The target was a HypC/HybG/HupF family hydrogenase formation chaperone from Archaeoglobi.

Target sequence: MCWGVPAVVREIEGEFAEIDYGDGVPRKVIIGIAEERLKRGDLVIVHAGVVISKLSYEDASKTAEMLRDIAATAGEASELLEHYERILRLSNDLGDRE

Starting antibody Fv, numbered sequentially along each chain: VH: QVQLQQSGAELVRPGASVTLSCKASGYDLTYQAIHWVKQTPVHGLEWIGTIIIPLDNIAYNQKFKGKAILTAGKSSSTAYMELRSLTSEDSAVYYCTGFRSGKDYWGQGTLVTVSA VL: DVVMTQTPLSLPVSLGDQASISCRSSQSLVDKFGDTYLHWYLQKPGQSPNLLIYKLSNRASGVPDRFSGSGSGTDFTLKISRVEAEDLGVYFCSQGLQKPITFGGGTKLEIK

The predicted pose of the binder on its target:
Amino acid sequence: MCWGVPAVVREIEGEFAEIDYGDGVPRKVIIGIAEERLKRGDLVIVHAGVVISKLSYEDASKTAEMLRDIAATAGEASELLEHYERILRLSNDLGDRE
Amino acid sequence: QVQLQQSGAELVRPGASVTLSCKASGYDLTYQAIHWVKQTPVHGLEWIGTIIIPLDNIAYNQKFKGKAILTAGKSSSTAYMELRSLTSEDSAVYYCTGFRSGKDYWGQGTLVTVSA
Amino acid sequence: DVVMTQTPLSLPVSLGDQASISCRSSQSLVDKFGDTYLHWYLQKPGQSPNLLIYKLSNRASGVPDRFSGSGSGTDFTLKISRVEAEDLGVYFCSQGLQKPITFGGGTKLEIK
């Protein structure tokens, strides 16, 4: 199964995006979604160096809340929860600049 | 009020398949994980697998891989488990369960009886 | 698989007694963040299981404070400070750290 990793868009340049996985280190990836405009602060799913979908802030927030519930009894969810929390914070920080 | 309503008891023949349902009301399954658990007198409680609906992620107990198939319908707020190639060892009560905001929710259980 | 061993198998009590139920795991249940993934469930007669305690000592919503959980990485105890009639049933421990999720064999709390 192909699992993308959520990240935050820092900048867009042509067919490329600079993304951040919440660790403060920007990485250049290919935009693989043709019908959607991306902007600074947007949340995306990245797989194999390609943005494969856009993720709304609301959906990401609800996913984090669900992961928190899963992590109450299943420890495997804790790392993914921490990751979602980081990107949600960063998305807010970058979105506020508009 | 949050409820998980499971489908009714099944009496089936060996070799057949059956699909059990678990319908949520009082909250939206779109952002939920549903766990399936088997209970028998001999083996007690056994985790079958978990479907994490917004991630389209399914984790199985290796013991049940190939036996159980988990799916969900987001619009119908229903989780499903298909049990394939039934044998007498599949006779059990099957539960679906979820957890939200400090409380778990369990279906009432579905009795499956496999009889020649 | 992580084996969960409960003792005793049956625990007869009088109402108002303190009760203790033990659970032991074949492996540590502590994750890298320091959380202990040991849980306790109660199955009352004719009902589905319900969560009492998650991650060692956290009471699930609506669970009375007479229930408490404690333990180390492999040895765990559920205590009921004053047993009430509604507490009767079968108690299961469970671990959620390693797949597959596994359960103890159960402890039946019953009246003497």
């Amino acid at each position: 199964m192909c699992w993308g990793v959520p990240a935050v868009v820092r900048e867009i340049e042509g067919e490329f995006a600079e993304i951040d996985y919440g660790d403060g280190v920007p990485r250049k990836v290919i935009i693989g979604i043709a019908e959607e405009r991306l902007k600074r602060g947007d949340l995306v799913i990245v797989h194999a160096g390609v943005v494969i979908s856009k993720l709304s802030y609301e959906d990401a927030s609800k996913t984090a809340e669900m992961l928190r519930d899963i992590a109450a009894t299943a420890g495997e969810a804790s790392e993914l929860l921490e990751h979602y929390e980081r990107i949600l914070r960063l998305s807010n920080d970058l979105g506020d600049r508009e | 009020q949050v409820q998980l309503q499971q489908s009714g008891a099944e009496l089936v023949r060996p070799g057949a398949s059956v699909t059990l349902s678990c319908k949520a009301s009082g909250y939206d399954l779109t952002y939920q994980a549903i766990h399936w658990v088997k209970q028998t007198p001999v083996h007690g409680l056994e985790w079958i697998g978990t479907i994490i609906i917004p991630l389209d992620n399914i984790a199985y107990n290796q013991k049940f891989k190939g036996k159980a198939i988990l799916t969900a319908g987001k619009s119908s707020s229903t989780a499903y488990m298909e049990l394939r190639s039934l044998t007498s060892e599949d006779s059990a009560v099957y539960y679906c369960t979820g957890f939200r905001s400090g409380k778990d929710y369990w279906g009432q259980g579905t009795l499956v009886t496999v009889s020649a | 698989d992580v084996v969960m061993t409960q003792t005793p198998l049956s625990l007869p009590v009088s109402l108002g007694d303190q009760a203790s139920i033990s659970c032991r795991s074949s492996q540590s249940l502590v994750d890298k963040f320091g959380d202990t993934y040991l849980h306790w469930y109660l199955q009352k007669p004719g009902q589905s299981p319900n969560l009492l305690i998650y991650k060692l000592s956290n009471r699930a919503s609506g669970v009375p404070d007479r229930f408490s959980g404690s333990g180390s990485g492999t040895d765990f105890t559920l205590k009921i400070s004053r047993v009430e009639a509604e507490d009767l049933g079968v108690y299961f421990c469970s671990q959620g750290l390693q797949k597959p999720i596994t359960f103890g064999g159960g402890t039946k709390l019953e009246i003497k």

Every structure and binding outcome described here was predicted by computation, and none was measured in an experiment.

When light-chain F33L and G96Q were introduced into the starting design, the first reference, predicted binding was greatly weakened. Light-chain Phe33 had only grazed target Ser78 and Glu82, while light-chain Gly96 had made a backbone-to-backbone hydrogen bond with target Gly75. The variant could not be placed reliably on the target. Such close backbone approaches leave little space for a side chain, so glutamine may have crowded the site.

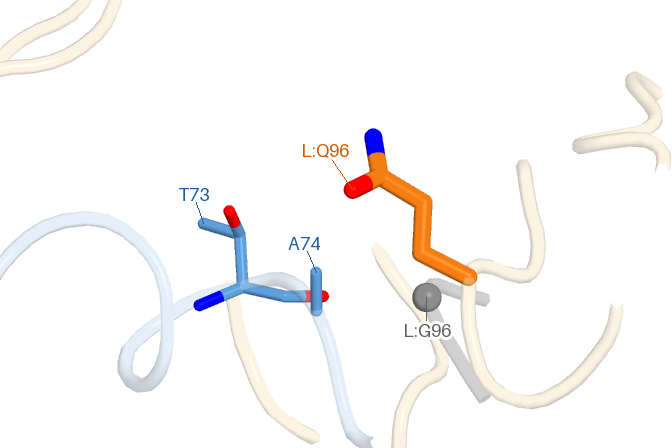
Light-chain G96Q near target Thr73 and Ala74, with the old side chain gray, the new one orange and target residues blue. Here and below, any dashes link polar atoms that lie close in one sampled model; a bond that most other predictions lack is treated as absent in the text.

The variant with heavy-chain Y31K and F99N was predicted to bind less strongly than the reference. Heavy-chain Tyr31 had hydrogen-bonded to target Asp59 and lain against target Lys62; lysine lost that bond and brought two positive charges together. Heavy-chain Phe99 had covered target Asp69 and Ala72, whereas the smaller asparagine merely brushed Asp69. Either the repulsion or the lost packing could have been responsible.

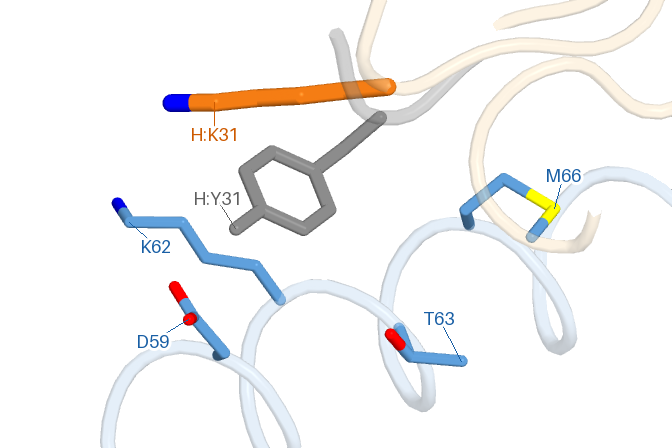
Heavy-chain Y31K with target Asp59, Lys62, Thr63 and Met66.

Light-chain F33Q with Y54N appeared inconsequential for predicted binding, and the reference stayed. Light-chain Gln33 remained peripheral, just reaching target Glu82. In the light-chain framework, Tyr54 had rested on target Ala72, and asparagine instead hydrogen-bonded to that residue's backbone. The polar contact may have compensated for the missing ring.

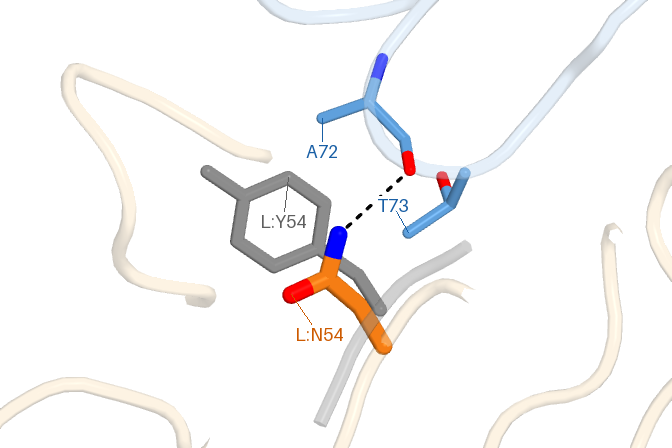
Light-chain Y54N beside target Ala72 and Thr73.

Round four tried heavy-chain F99Y and light-chain K55M; modelled binding dropped steeply. Heavy-chain Phe99 and light-chain Lys55 had both leaned on target Ala72. One replacement added a hydroxyl to this shared patch and the other removed a charge, but no dependable pose emerged to show which mattered.

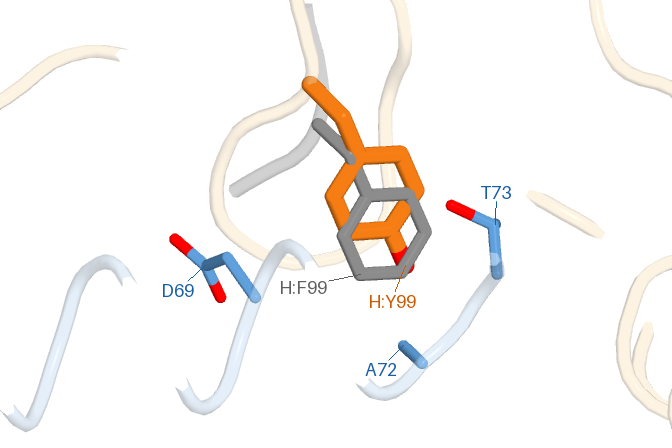
Heavy-chain F99Y with target Asp69, Ala72 and Thr73.

Given heavy-chain I52V and R100Y, expected binding was much diminished. Heavy-chain Ile52 had sat against the hydrophobic pair Met66 and Ile70 of the target, and heavy-chain Arg100 had made slight contact with target Asp69. The resulting complex was too uncertain to interpret. Valine, one carbon shorter, might have covered the pair less well, and tyrosine gave up a positive charge near an acidic residue.

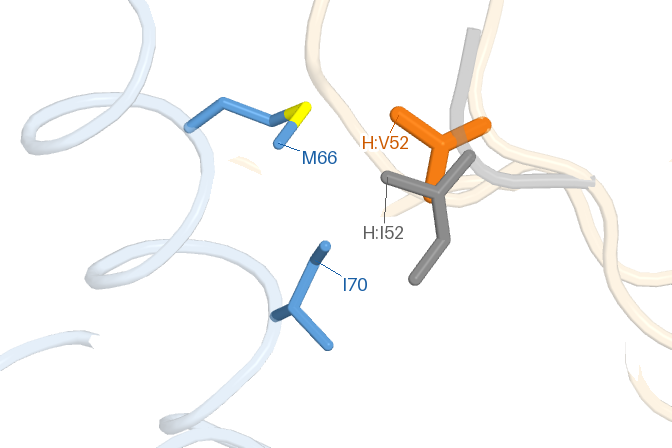
Heavy-chain I52V, laid onto the earlier design's pose, with target Met66 and Ile70.

Against the target, the form with heavy-chain R100A and light-chain G96L was predicted to perform far worse than the reference. It had no credible pose. It again removed the arginine near target Asp69 and put a bulky side chain where the light-chain backbone had met target Gly75. Both positions had now featured in two large losses, though neither had been changed alone.

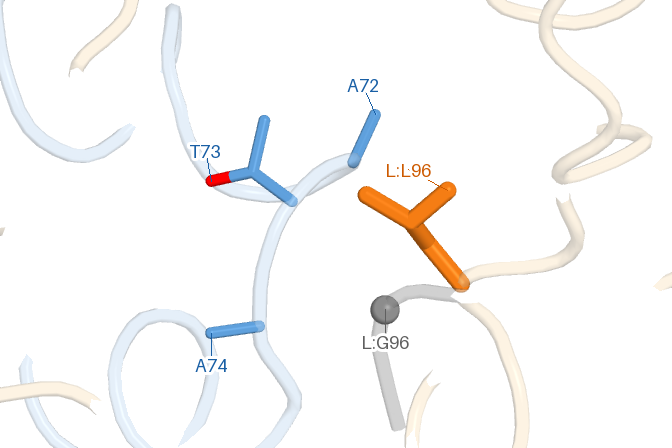
Light-chain G96L near target Ala72, Thr73 and Ala74.

When heavy-chain P54R and light-chain K99L were introduced, predicted binding improved, and this design became the reference. Heavy-chain Pro54 had contacted only target Met66. Arginine kept that contact and reached along the target helix, forming a salt bridge with Asp59 and a hydrogen bond with Thr63. Its long stem and charged tip suited a surface running from nonpolar to acidic. Neighbouring heavy-chain Tyr31 shifted its packing from Asp59 to Met66. Light-chain Leu99, meanwhile, lost the lysine's salt bridge to target Glu76 and scarcely met that residue. The arginine was therefore the likelier source of the gain, although the two replacements were never separated.

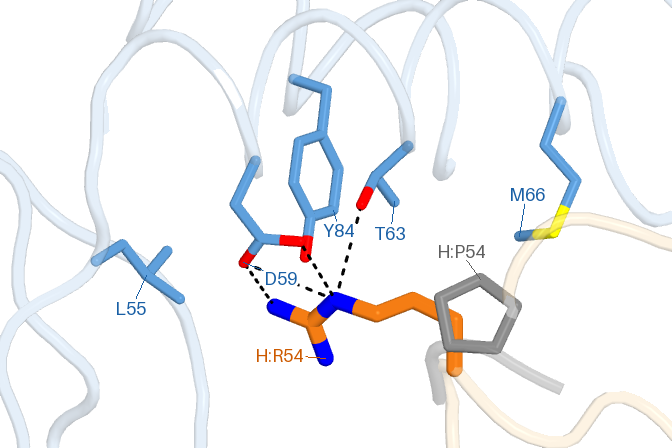
Heavy-chain P54R with target Leu55, Asp59, Thr63, Met66 and Tyr84.

The light-chain D31Y and Y37Q variant was expected to bind far less strongly than the new reference. Light-chain Tyr37 had spread over target Thr73, Ala74 and Gly75 while hydrogen-bonding to the target's Ala71 backbone and Ser78. Glutamine managed only a backbone bond to Ala74 and contact with Gly75. Light-chain Asp31 had hardly reached Ser78, but its tyrosine replacement pressed against Gly75 and bonded to its backbone. The pose shifted, and contacts with target Trp3, Ser78 and Glu82 disappeared elsewhere, suggesting that the new bonds came at the expense of overall fit.

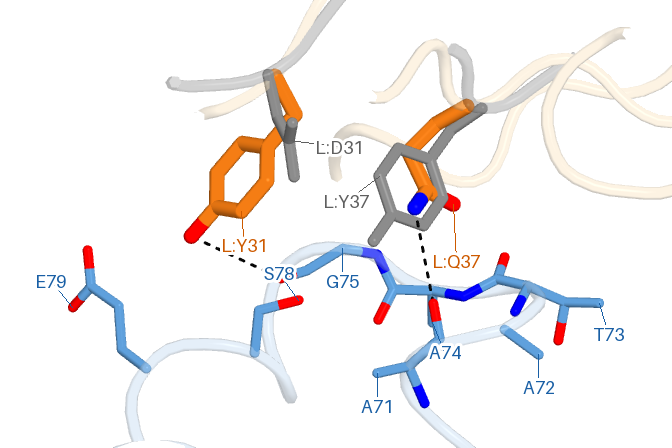
Light-chain Y37Q and D31Y around target Ala71 to Gly75, Ser78 and Glu79.

Heavy-chain Y31H with F99Y appeared detrimental to predicted binding. Heavy-chain His31 retained contact with target Lys62 but lost the tyrosine's bond to target Asp59 and its packing on target Met66, perhaps for lack of reach. Heavy-chain Tyr99 contacted target Asp69 and Ala72 just as phenylalanine had. The visible losses thus pointed to position 31, and F99Y evidently did not always abolish the pose.

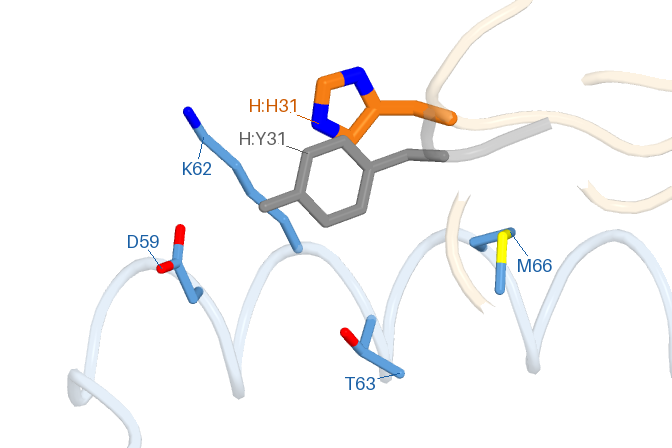
Heavy-chain Y31H with target Asp59, Lys62, Thr63 and Met66.

Round ten tried light-chain Y54T and G96D; binding fell sharply in the model, which found no convincing arrangement. Threonine removed the ring from target Ala72 and may have been too short to bond as asparagine had. Aspartate placed both bulk and charge beside the backbone contact with target Gly75, another plausible cause.

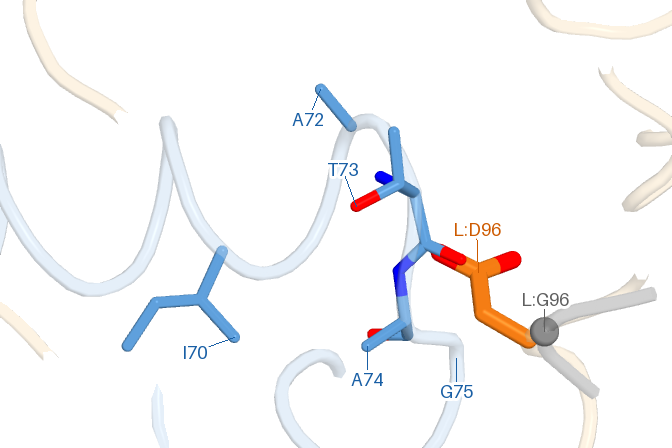
Light-chain G96D, laid onto the earlier design's pose, with target Ile70 and Ala72 to Gly75.

Given heavy-chain T30S and light-chain G96S, expected binding was greatly reduced. Heavy-chain position 30 skimmed target Met66 both before and after. Light-chain Ser96, however, lost the bond to target Gly75, instead bonding to the target's Thr73 backbone and touching Ala74. Light-chain Lys32 and Phe33 also lost packing against target Ser78, Glu79 and Glu82. Even a small side chain at position 96 seemed enough to unsettle the surrounding light chain.

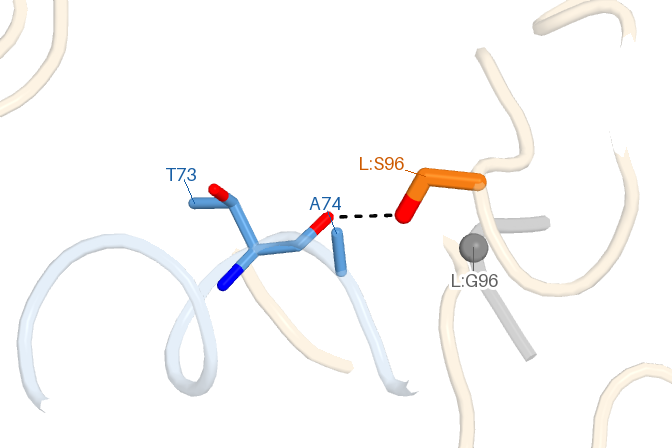
Light-chain G96S beside target Thr73 and Ala74.

The form carrying heavy-chain Y31W and light-chain Y37F was predicted to perform on a par with the reference, which was retained. Heavy-chain Trp31 lay across target Asp59, Lys62 and Thr63 without the tyrosine's hydrogen bond, and heavy-chain Arg54 lost its salt bridge. Light-chain Phe37 gave up both hydrogen bonds but still covered target Thr73 to Gly75. That so many polar contacts could go suggested that broad aromatic packing mattered more at these two positions.

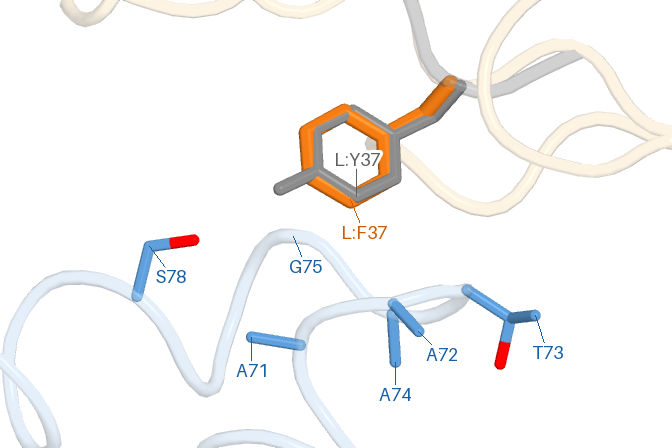
Light-chain Y37F with target Ala71 to Gly75 and Ser78.

When heavy-chain R54K and light-chain Y37M were introduced, predicted binding weakened. Heavy-chain Lys54 preserved the salt bridge with target Asp59 but not the hydrogen bond to target Thr63. Light-chain Met37 lost the tyrosine's hydrogen bonds while touching the same three target residues as phenylalanine had. A flexible chain may have covered them less well than a flat ring, or lysine may have been a poorer fit than arginine.

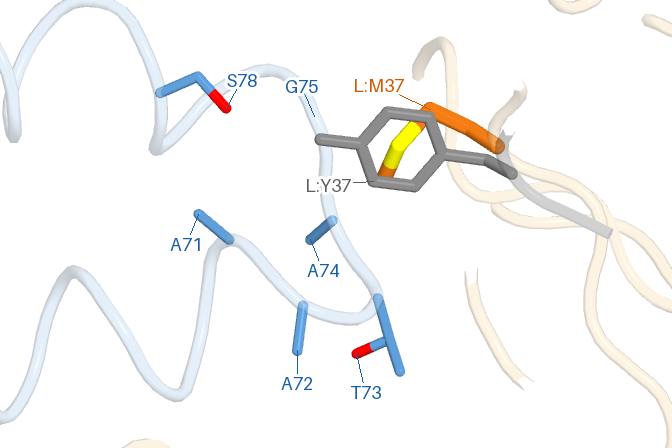
Light-chain Y37M with target Ala71 to Gly75 and Ser78.

The heavy-chain Y31K and light-chain K55H variant was predicted to bind much less strongly. No trustworthy pose was obtained. Lysine again replaced the ring next to positively charged target Lys62, while histidine put a shorter, rigid side chain where light-chain Lys55 had met target Ala72. Y31K had accompanied a milder loss in round two, hinting that the histidine added a cost.

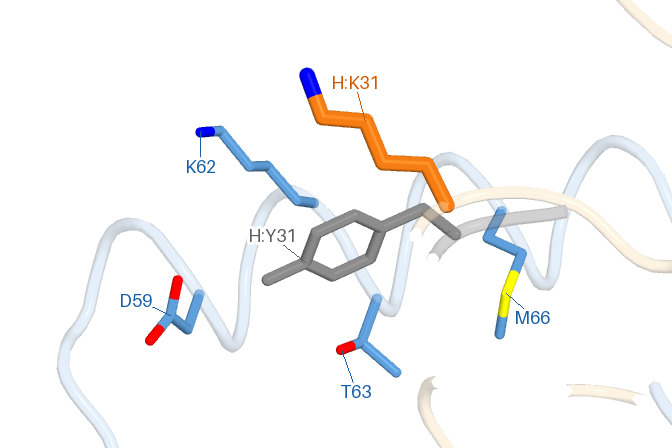
Heavy-chain Y31K near target Asp59, Lys62, Thr63 and Met66.

Heavy-chain T30F with Q32N appeared beneficial to predicted binding, and both were carried into a new reference. The old and new residues all lay at the fringe of target Met66, with heavy-chain Asn32 also brushing target Asp69. Between them, heavy-chain Tyr31 lost its packing on Met66. These contacts did not explain the gain; an effect on the shape of the first heavy-chain loop was possible.

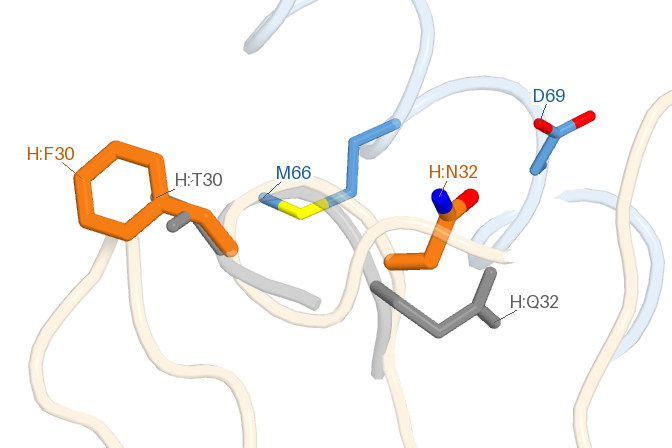
Heavy-chain Q32N and T30F with target Met66 and Asp69.

Round sixteen tried heavy-chain N32G and light-chain G96P; modelled binding declined. Heavy-chain Gly32 no longer reached target Asp69 and may have loosened its loop. Light-chain Pro96 nestled against target Thr73 and Ala74 but lost the backbone bond to target Gly75. The new packing may have softened the loss, which was smaller than with the other replacements of this glycine.

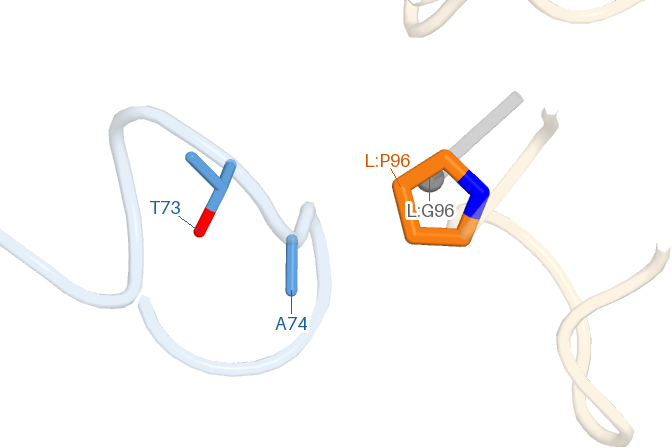
Light-chain G96P beside target Thr73 and Ala74.

Given heavy-chain D56Y and light-chain K55Q, expected binding was essentially unaltered, and neither was kept. Heavy-chain position 56 exchanged contact with target Met1 for contact with target Trp3. Light-chain Gln55 still lay against target Ala72 and hydrogen-bonded to the target backbone at Ala71 and Ala72. Compared with methionine and histidine, this suggested that a flexible side chain with a polar tip suited the site, charged or not.

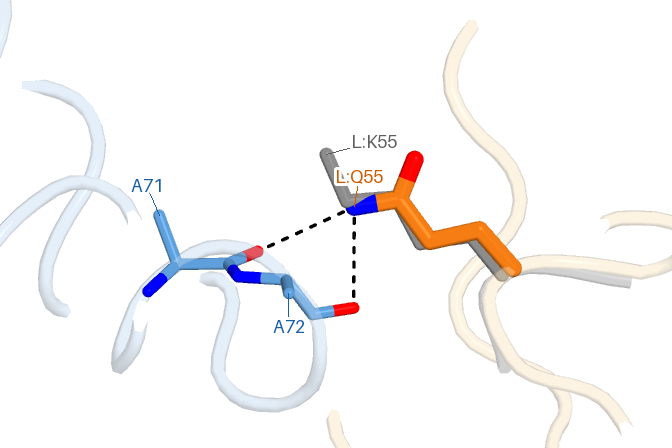
Light-chain K55Q with target Ala71 and Ala72.

The best design came from round fifteen and carried heavy-chain T30F, Q32N and P54R with light-chain K99L. It was predicted to bind far better than the starting design, with moderate confidence in the modelled interface.

Final sequence: VH: QVQLQQSGAELVRPGASVTLSCKASGYDLFYNAIHWVKQTPVHGLEWIGTIIIRLDNIAYNQKFKGKAILTAGKSSSTAYMELRSLTSEDSAVYYCTGFRSGKDYWGQGTLVTVSA VL: DVVMTQTPLSLPVSLGDQASISCRSSQSLVDKFGDTYLHWYLQKPGQSPNLLIYKLSNRASGVPDRFSGSGSGTDFTLKISRVEAEDLGVYFCSQGLQLPITFGGGTKLEIK

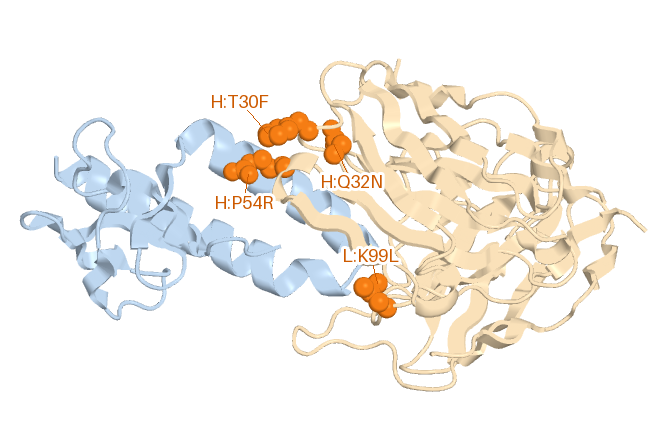
The whole final complex, with the target pale blue, the binder pale orange and side chains that differ from the start as orange spheres.

Since replacements always came in pairs, the preferences at single positions remained inferences. Along the target helix from Asp59 to Ile70, the predictions favored a large aromatic at heavy-chain 31 against Lys62 and arginine at heavy-chain 54 reaching Asp59. They also favored keeping heavy-chain Ile52 over Met66 and Ile70, and heavy-chain Phe99 and Arg100 near Asp69. Heavy-chain Phe30 and Asn32 were favored together, for reasons that stayed unclear.

Around target Ala71 to Gly75, the predictions favored close contact with exposed backbone: glycine at light-chain 96, an aromatic ring at light-chain 37, and lysine or glutamine at light-chain 55. Light-chain 54 accepted tyrosine or asparagine, light-chain 33 and heavy-chain 56 seemed tolerant, and the salt bridge to target Glu76 appeared dispensable. The changes to avoid, by these predictions, were lysine or histidine at heavy-chain 31, methionine or histidine at light-chain 55, loss of the ring at light-chain 37 and, most consistently, any replacement of light-chain Gly96.